The starting design was an antibody Fv modelled against an immunity repressor protein from Anaeromyxobacter, possibly a single domain of it.

Target: MATKTKTQRDPRREELRRLGERVREHRRGRGMTQEALAEALDLSVAYVSLIERGGRNPPYTTVVAIARALGIPATRIVAED

Starting heavy chain (HC) and light chain (LC): VH: EVQLQESGTELVKPGASVKISCKASGYTFTDYGVHWVKQRPEQGLEWIGYIYSYEGEIKYNEKFKVKATLTADQSSSTAYMQLNSLTSEDSAVYFCKRGSLSSTGLEYWGQGTTLTVSS VL: DIELTQSPSSLSASLGGKVTITCKASQDILNLVGWYQHKPGKGPRLLIHYANNLAPGIPSRFRGSGSGRDYSFSISNLEGGDIATYYCLQRYFPRTFGGGTKLEIK

In silico complex, binder last:
């Protein structure tokens, strides 16, 4: 569990954490490193890491690109359960 | 409008070094990485590497890791590639390219820099 | 490294005709393949992304298809402006290009 060292400015922080967890789970399920995913997306490794930890709110086009790189529909990233 | 303007044609001697520039405009430079690509008539296109301009993260094709050094200057929105210990094998056209997500189909390339290495 | 075997290396075709170029990957690349047009003096131009999606502003006479390891690219209703070298590119690290296909129109 990460410590809270910043102000909570984004009211959707919990949703971003869950989205990030789903990205991580599907990436790991394909046997991919964060580096491999970052390169397929044309993003920095740091940016992918932030998404997976809920530290970034990715725009729709980034969510679609993630889904494509993982070979899954975007609903598996954005939908709960 | 997104534009990538490369430095001009270079004629250099073997053993020298050269630094090619790629000045970006029309977008937030720190939002995207810059890729470099080598083009030779007989060898086609080869990916050299990229630099993510905000964090300075760099990835090289292993083939070019000793030959090329990638840098970026956020204040001038310019990416650079230095090529060292030049030989005739380094004679090529070198392109810079802005990073792009596979979901958008949008790509932006520089016009190319022709490097000629001759004795 | 993921190898892309592009065929053929050169083509000659007539105005108004159709050509097909193939690209075979050494492993599954999950449709993360683009097709590029390259003309001397210009940067490469993306035509098709994600195996079968037209890039913005590209006419529908350019088409891509395939999945897994096997991908195809075609140009219908060939025009003089289509004289170029065409490449496939896969997006996994390290990014690799096919060997290219030089298209001539007679």
């Amino acid at each position: 569990m990460a410590t809270k060292t910043k102000t909570q400015r984004d009211p959707r922080r919990e949703e971003l954490r869950r989205l990030g967890e789903r990205v991580r789970e599907h990436r790991r399920g394909r046997g991919m490193t964060q580096e491999a995913l970052a390169e397929a997306l044309d993003l920095s490794v740091a940016y992918v890491s932030l998404i997976e930890r809920g530290g970034r709110n990715p725009p729709y086009t980034t969510v679609v690109a993630i889904a494509r790189a993982l070979g899954i529909p975007a609903t598996r990233i954005v939908a709960e359960d | 409008e997104v534009q990538l303007q490369e430095s001009g044609t270079e004629l250099v001697k073997p053993g020298a070094s050269v630094k090619i520039s790629c000045k970006a405009s029309g977008y937030t430079f720190t939002d995207y990485g810059v890729h470099w690509v080598k083009q030779r008539p007989e060898q086609g296109l080869e990916w050299i590497g990229y630099i993510y301009s905000y964090e300075g993260e760099i990835k090289y094709n292993e083939k070019f890791k000793v030959k090329a050094t990638l840098t970026a200057d956020q204040s001038s929105s310019t990416a650079y590639m230095q090529l060292n210990s030049l030989t005739s094998e380094d004679s090529a056209v070198y392109f810079c390219k802005r990073g792009s997500l596979s979901s958008t189909g949008l790509e932006y390339w520089g016009q190319g820099t022709t490097l000629t290495v001759s004795s | 490294d993921i190898e892309l075997t592009q065929s053929p290396s050169s083509l000659s075709a007539s105005l108004g005709g159709k050509v097909t170029i193939t690209c075979k990957a050494s492993q599954d690349i999950l449709n993360l393949v683009g097709w590029y047009q390259h003309k001397p003096g210009k940067g490469p131009r993306l035509l098709i992304h994600y195996a079968n999606n037209l890039a913005p502003g590209i006419p529908s006479r350019f088409r891509g298809s395939g999945s897994g390891r096997d991908y195809s690219f075609s140009i219908s209703n060939l025009e003089g402006g289509d004289i170029a070298t065409y490449y496939c590119l896969q997006r996994y690290f390290p990014r690799t290009f096919g060997g290219g296909t030089k298209l001539e129109i007679k």

Structures and outcomes were computed rather than measured, so every statement about binding is a prediction. Numbering runs sequentially along each chain, and residues without an HC or LC prefix belong to the target.

HC H35, HC K97, the HC S100 backbone and LC R95 converged on the target loop residue D42, while HC K59 formed a salt bridge with E39. CDR-H2 lay against S44 and V45, and CDR-H3 against the helix bearing T61, V64, A65 and R68. Each trial modified the best design so far, called the parent sequence.

In trial 1, swapping in HC S103L/LC L32Y gave a much weaker predicted binder. HC S103 had hydrogen-bonded to the T61 backbone and touched V64 and A65, while LC L32 had rested on R68 and A69. Both replacements added bulk beside this helix, but no reliable pose emerged to implicate either.

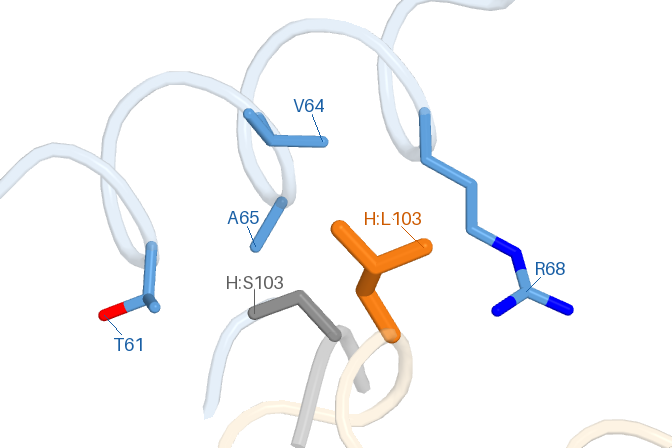
HC S103L beside T61, V64, A65 and R68, with the old side chain gray, the new one orange and target residues blue. Each close-up shows one of several predicted models, with close polar atoms joined by dashes; a bond that most other predictions lack is treated as absent in the text.

In trial 2, HC S100L/LC Y50F yielded a binder predicted to grip far less firmly than the parent sequence. The HC S100 backbone had bonded to D42, and LC Y50 had lain against R68. Each swap removed a hydroxyl, and leucine may have crowded D42, although the complex could not be modelled with confidence.

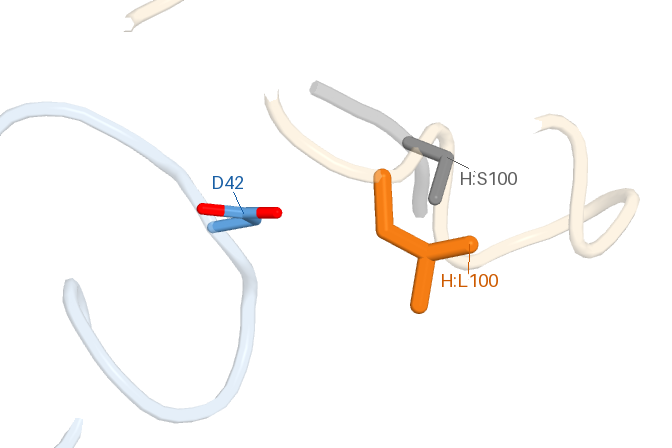
HC S100L beside D42.

In trial 3, owing to HC E55D, the modelled complex strengthened, and the swap was kept. Glutamate had hydrogen-bonded to S44, which the shorter aspartate only grazed while retaining the charge. HC K59 gained contact with E35, and HC Y50 left E39. These shifts did not clearly explain the gain.

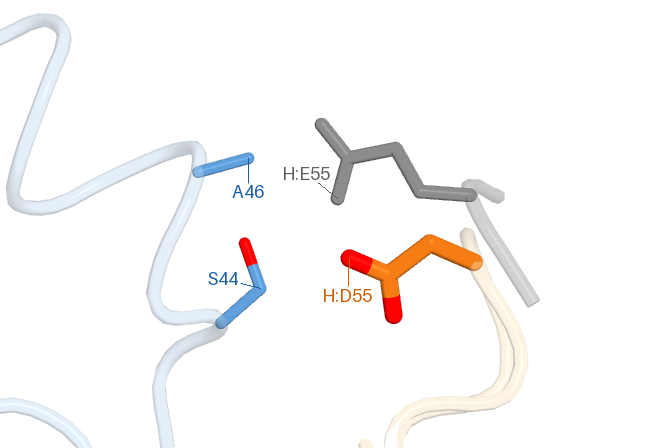
HC E55D beside S44 and A46.

In trial 4, swapping in HC S103Y/LC F93K produced a stronger predicted binder, and both swaps were carried forward. Tyrosine gave up serine's bond to the T61 backbone but spread across T61, V64, A65 and now R68, a surface plausibly suited to a flat ring. LC K93 scarcely reached E39, against which phenylalanine had packed, although its charge may have complemented that acid. Elsewhere, HC D55 bonded to S44 and LC L30 to R30, while HC S102 lost its bond to R68. Neither swap could be credited alone.

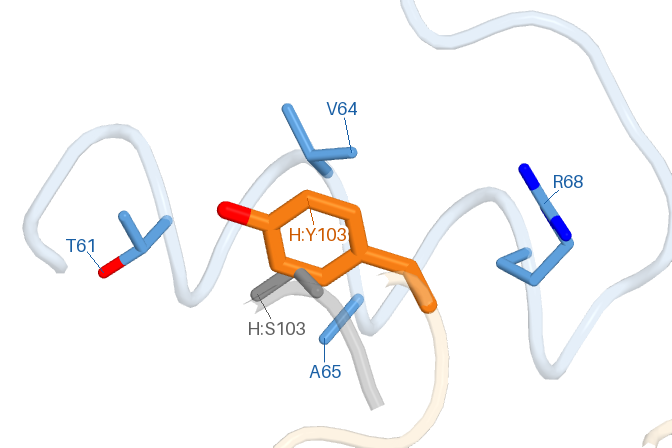
HC S103Y beside T61, V64, A65 and R68.

In trial 5, HC D55M/S100I yielded a far looser predicted grip than the parent sequence. Methionine could not reproduce aspartate's hydrogen bond to S44, and isoleucine put a branched, nonpolar group where the backbone met D42. Either may have mattered, and no dependable pose was found.

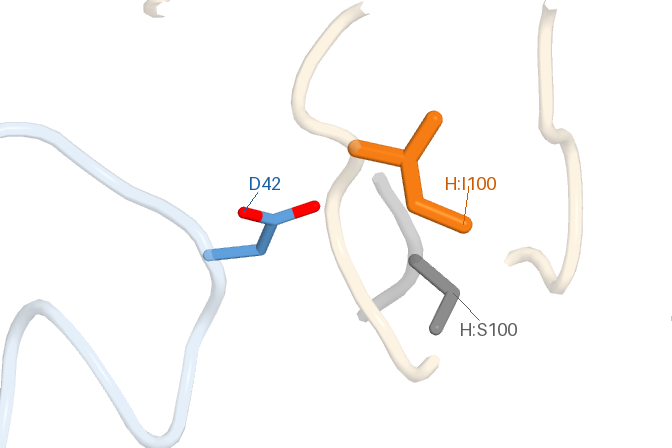
HC S100I beside D42.

In trial 6, owing to HC E57L, the predicted complex weakened sharply. Glutamate had rested on S44 and V45 and bonded to the V45 backbone. The variant had no trustworthy pose, but exposed backbone amides at the start of a helix often favor a carboxylate, which leucine cannot mimic.

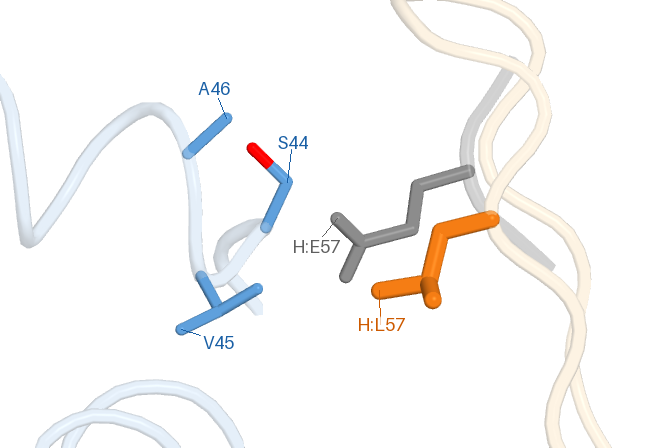
HC E57L beside S44, V45 and A46.

In trial 7, swapping in HC Y52K left a much weaker predicted binder. The tyrosine ring had covered L43 and S44. Its placement on the target became uncertain after the swap, suggesting that a flexible, charged chain was a poor substitute for that broad surface.

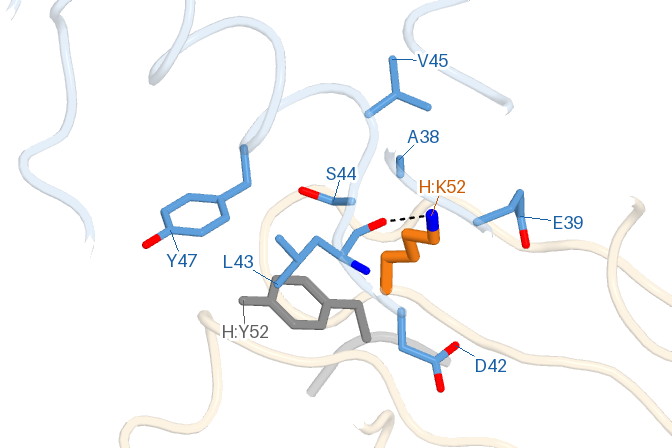
HC Y52K beside A38, E39, D42, L43, S44, V45 and Y47.

In trial 8, HC Y103A/LC P94K yielded a binder predicted to grip about as firmly as the parent sequence, which was retained. Alanine kept V64 and A65 but lost T61 and R68. LC K94 bonded through its backbone to E39, which proline had only brushed, while the bonds from HC D55 to S44 and HC E57 to V45 disappeared. Gains may have offset losses, or the ring may have contributed little.

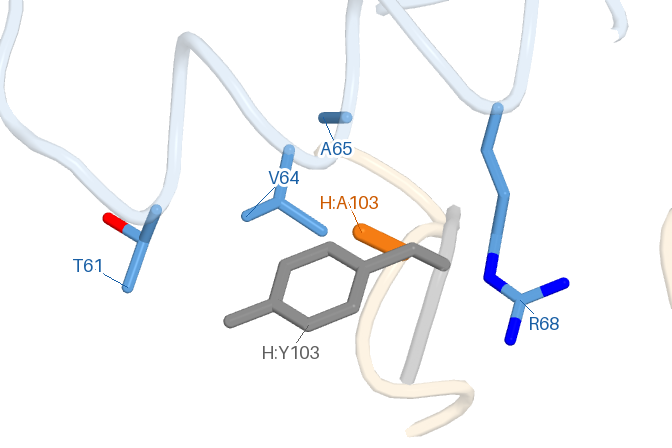
HC Y103A beside T61, V64, A65 and R68.

In trial 9, with LC R91K, the modelled complex held about as well as before, and the swap was not adopted. Arginine had bonded to the A40 backbone and formed a salt bridge with D42, whereas lysine simply lay against A40. That bridge therefore seemed dispensable, perhaps because D42 had other partners.

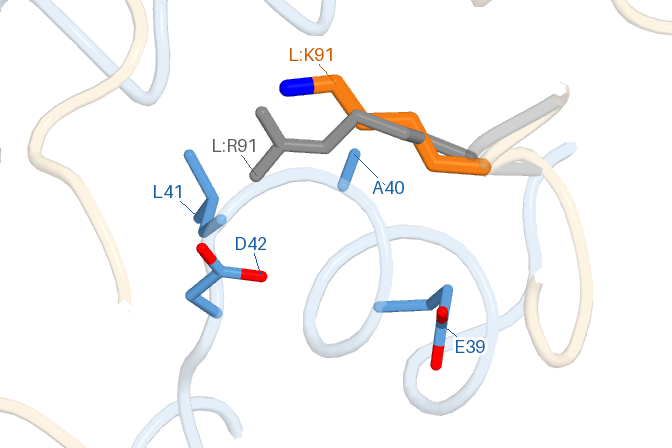
LC R91K beside E39, A40, L41 and D42.

In trial 10, swapping in HC Y50G/D55Y gave a weaker predicted binder. HC Y50 had packed against D42 and bonded to its backbone, whereas glycine made no lasting contact. HC Y55 traded the S44 bond for contact with Y47 and a bond to R56. HC S102 settled onto A40, and HC Y103 left T61 and V64. The new contacts apparently failed to repay the losses, though the swaps were not separated.

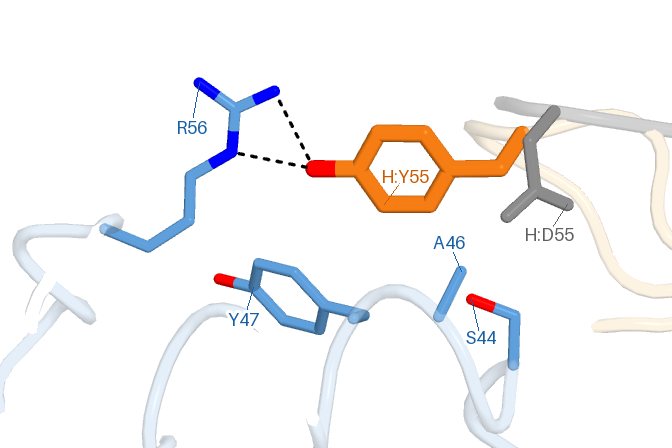
HC D55Y beside S44, A46, Y47 and R56.

In trial 11, LC P94V yielded a binder expected to grip far less firmly, with no convincing pose. Proline had hardly touched E39, so lost contacts did not explain this. Valine may have distorted CDR-L3 next to LC R95, although lysine's tolerance in trial 8 suggested that proline itself was not required.

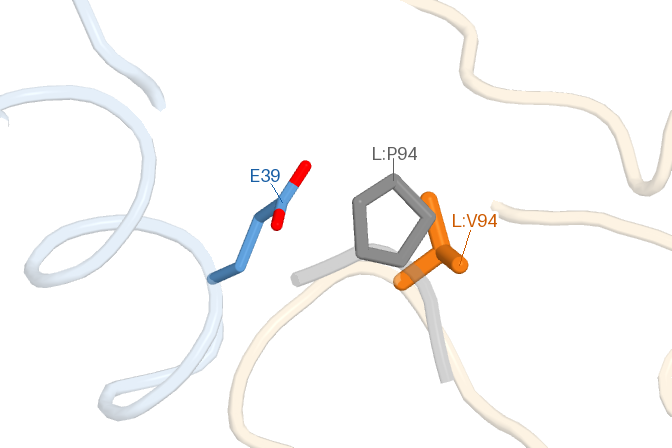
LC P94V beside E39.

In trial 12, owing to HC Y52R, the predicted complex weakened greatly and its pose became unreliable. Like lysine, arginine replaced the ring over L43 and S44 with a long cation. Together these swaps suggested a need for uncharged packing here, despite the acids nearby.

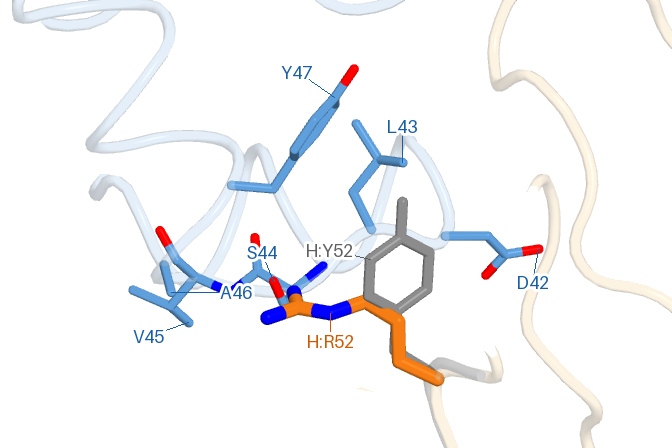
HC Y52R, laid onto the earlier design's pose, beside D42, L43, S44, V45, A46 and Y47.

In trial 13, swapping in LC R95Y produced a far weaker predicted binder. Arginine had formed salt bridges with E39 and D42 and bonded to E39 through its backbone. Neutral tyrosine could not balance these acids, a likely reason that no secure pose was obtained.

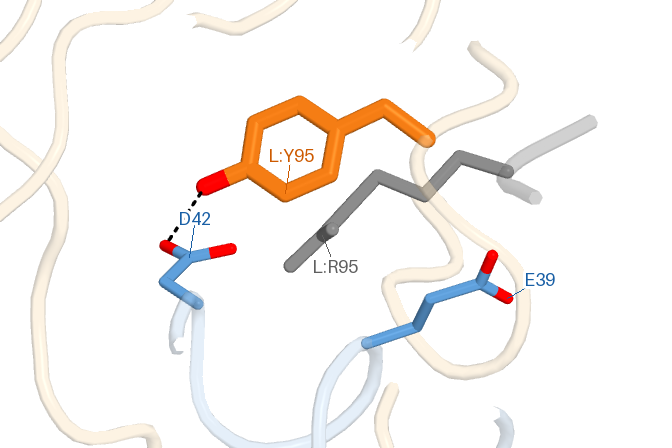
LC R95Y beside E39 and D42.

In trial 14, HC S100G yielded a much looser predicted grip than the parent sequence. The backbone bond to D42 survived, but HC Y50 lost its hold on D42 and HC Y52 left L43. Serine may have steadied CDR-H3 and its neighbors, with glycine too flexible and the earlier leucine and isoleucine possibly too bulky.

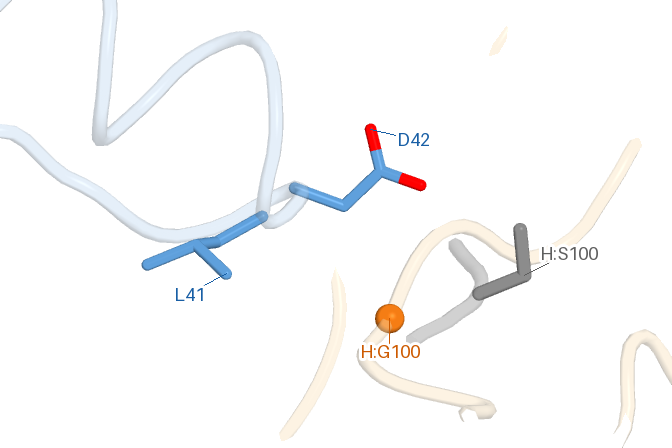
HC S100G beside L41 and D42.

In trial 15, owing to LC R91K/R95Y, the modelled complex weakened severely and lacked a credible pose. Both arginines had formed salt bridges with D42. Given the single swaps, losing LC R95 was probably sufficient, and lysine at LC 91 offered no rescue.

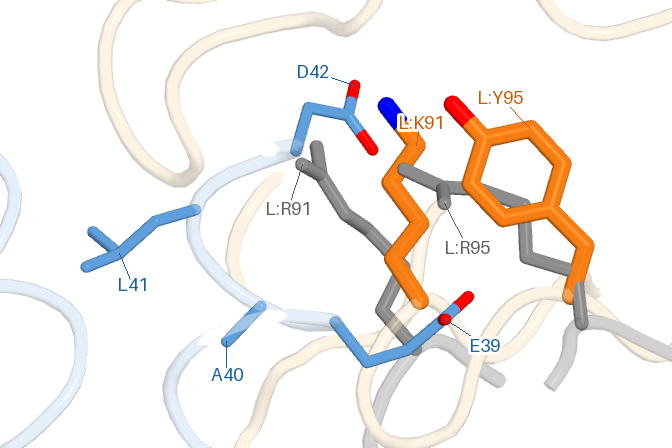
LC R91K/R95Y, laid onto the earlier design's pose, beside E39, A40, L41 and D42.

In trial 16, swapping in HC S102I gave a much stronger predicted binder, and the swap was kept. Serine had only skimmed A40, whereas isoleucine packed against A65 and R68, plausibly burying the alanine methyl and the arginine's nonpolar stem. HC L101 relinquished A65, while HC E57 gained a bond to the A46 backbone and LC Y50 one to R30.

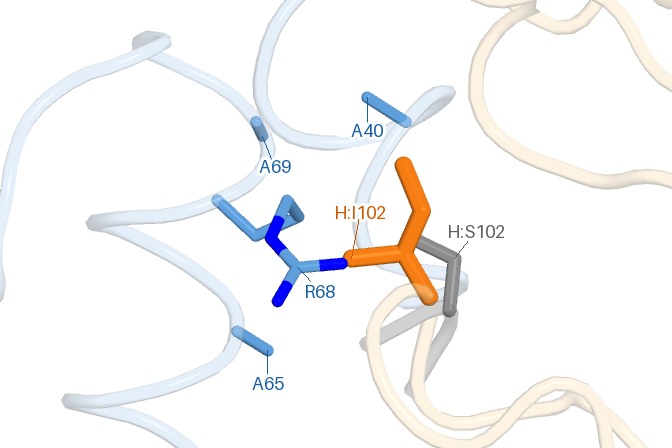
HC S102I beside A40, A65, R68 and A69.

The best design overall carried HC E55D/S102I/S103Y and LC F93K. It had a confidently modelled interface and was predicted to bind far better than the starting design.

Final sequences: VH: EVQLQESGTELVKPGASVKISCKASGYTFTDYGVHWVKQRPEQGLEWIGYIYSYDGEIKYNEKFKVKATLTADQSSSTAYMQLNSLTSEDSAVYFCKRGSLIYTGLEYWGQGTTLTVSS VL: DIELTQSPSSLSASLGGKVTITCKASQDILNLVGWYQHKPGKGPRLLIHYANNLAPGIPSRFRGSGSGRDYSFSISNLEGGDIATYYCLQRYKPRTFGGGTKLEIK

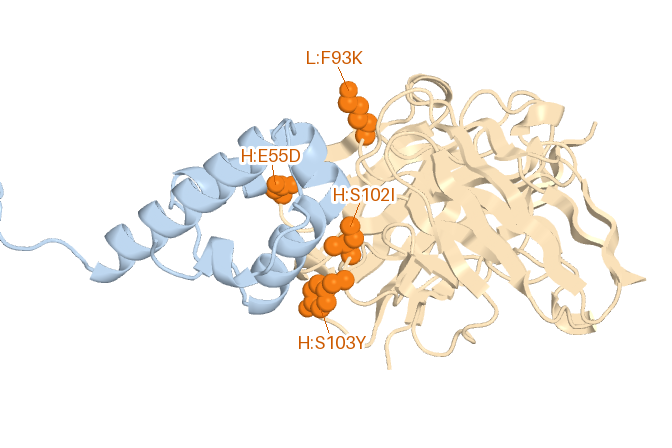
The whole final complex, with the target pale blue, the binder pale orange and side chains that differ from the start as orange spheres.

Overall, the predictions favored complementing each part of the target with its own chemistry. The acidic E39 and D42 called for arginine at LC 95, supported by HC H35, HC Y50, HC K59 and a small serine at HC 100, while LC 91 accepted lysine. The stretch from L43 to A46 favored an aromatic ring at HC 52, glutamate at HC 57 and aspartate over glutamate at HC 55. The helix face from T61 to R68 favored nonpolar packing, most clearly isoleucine at HC 102, with less certain support for tyrosine at HC 103. The predictions argued against cations at HC 52, leucine at HC 57, tyrosine at LC 95, valine at LC 94, and glycine or, less certainly, bulky aliphatic residues at HC 100.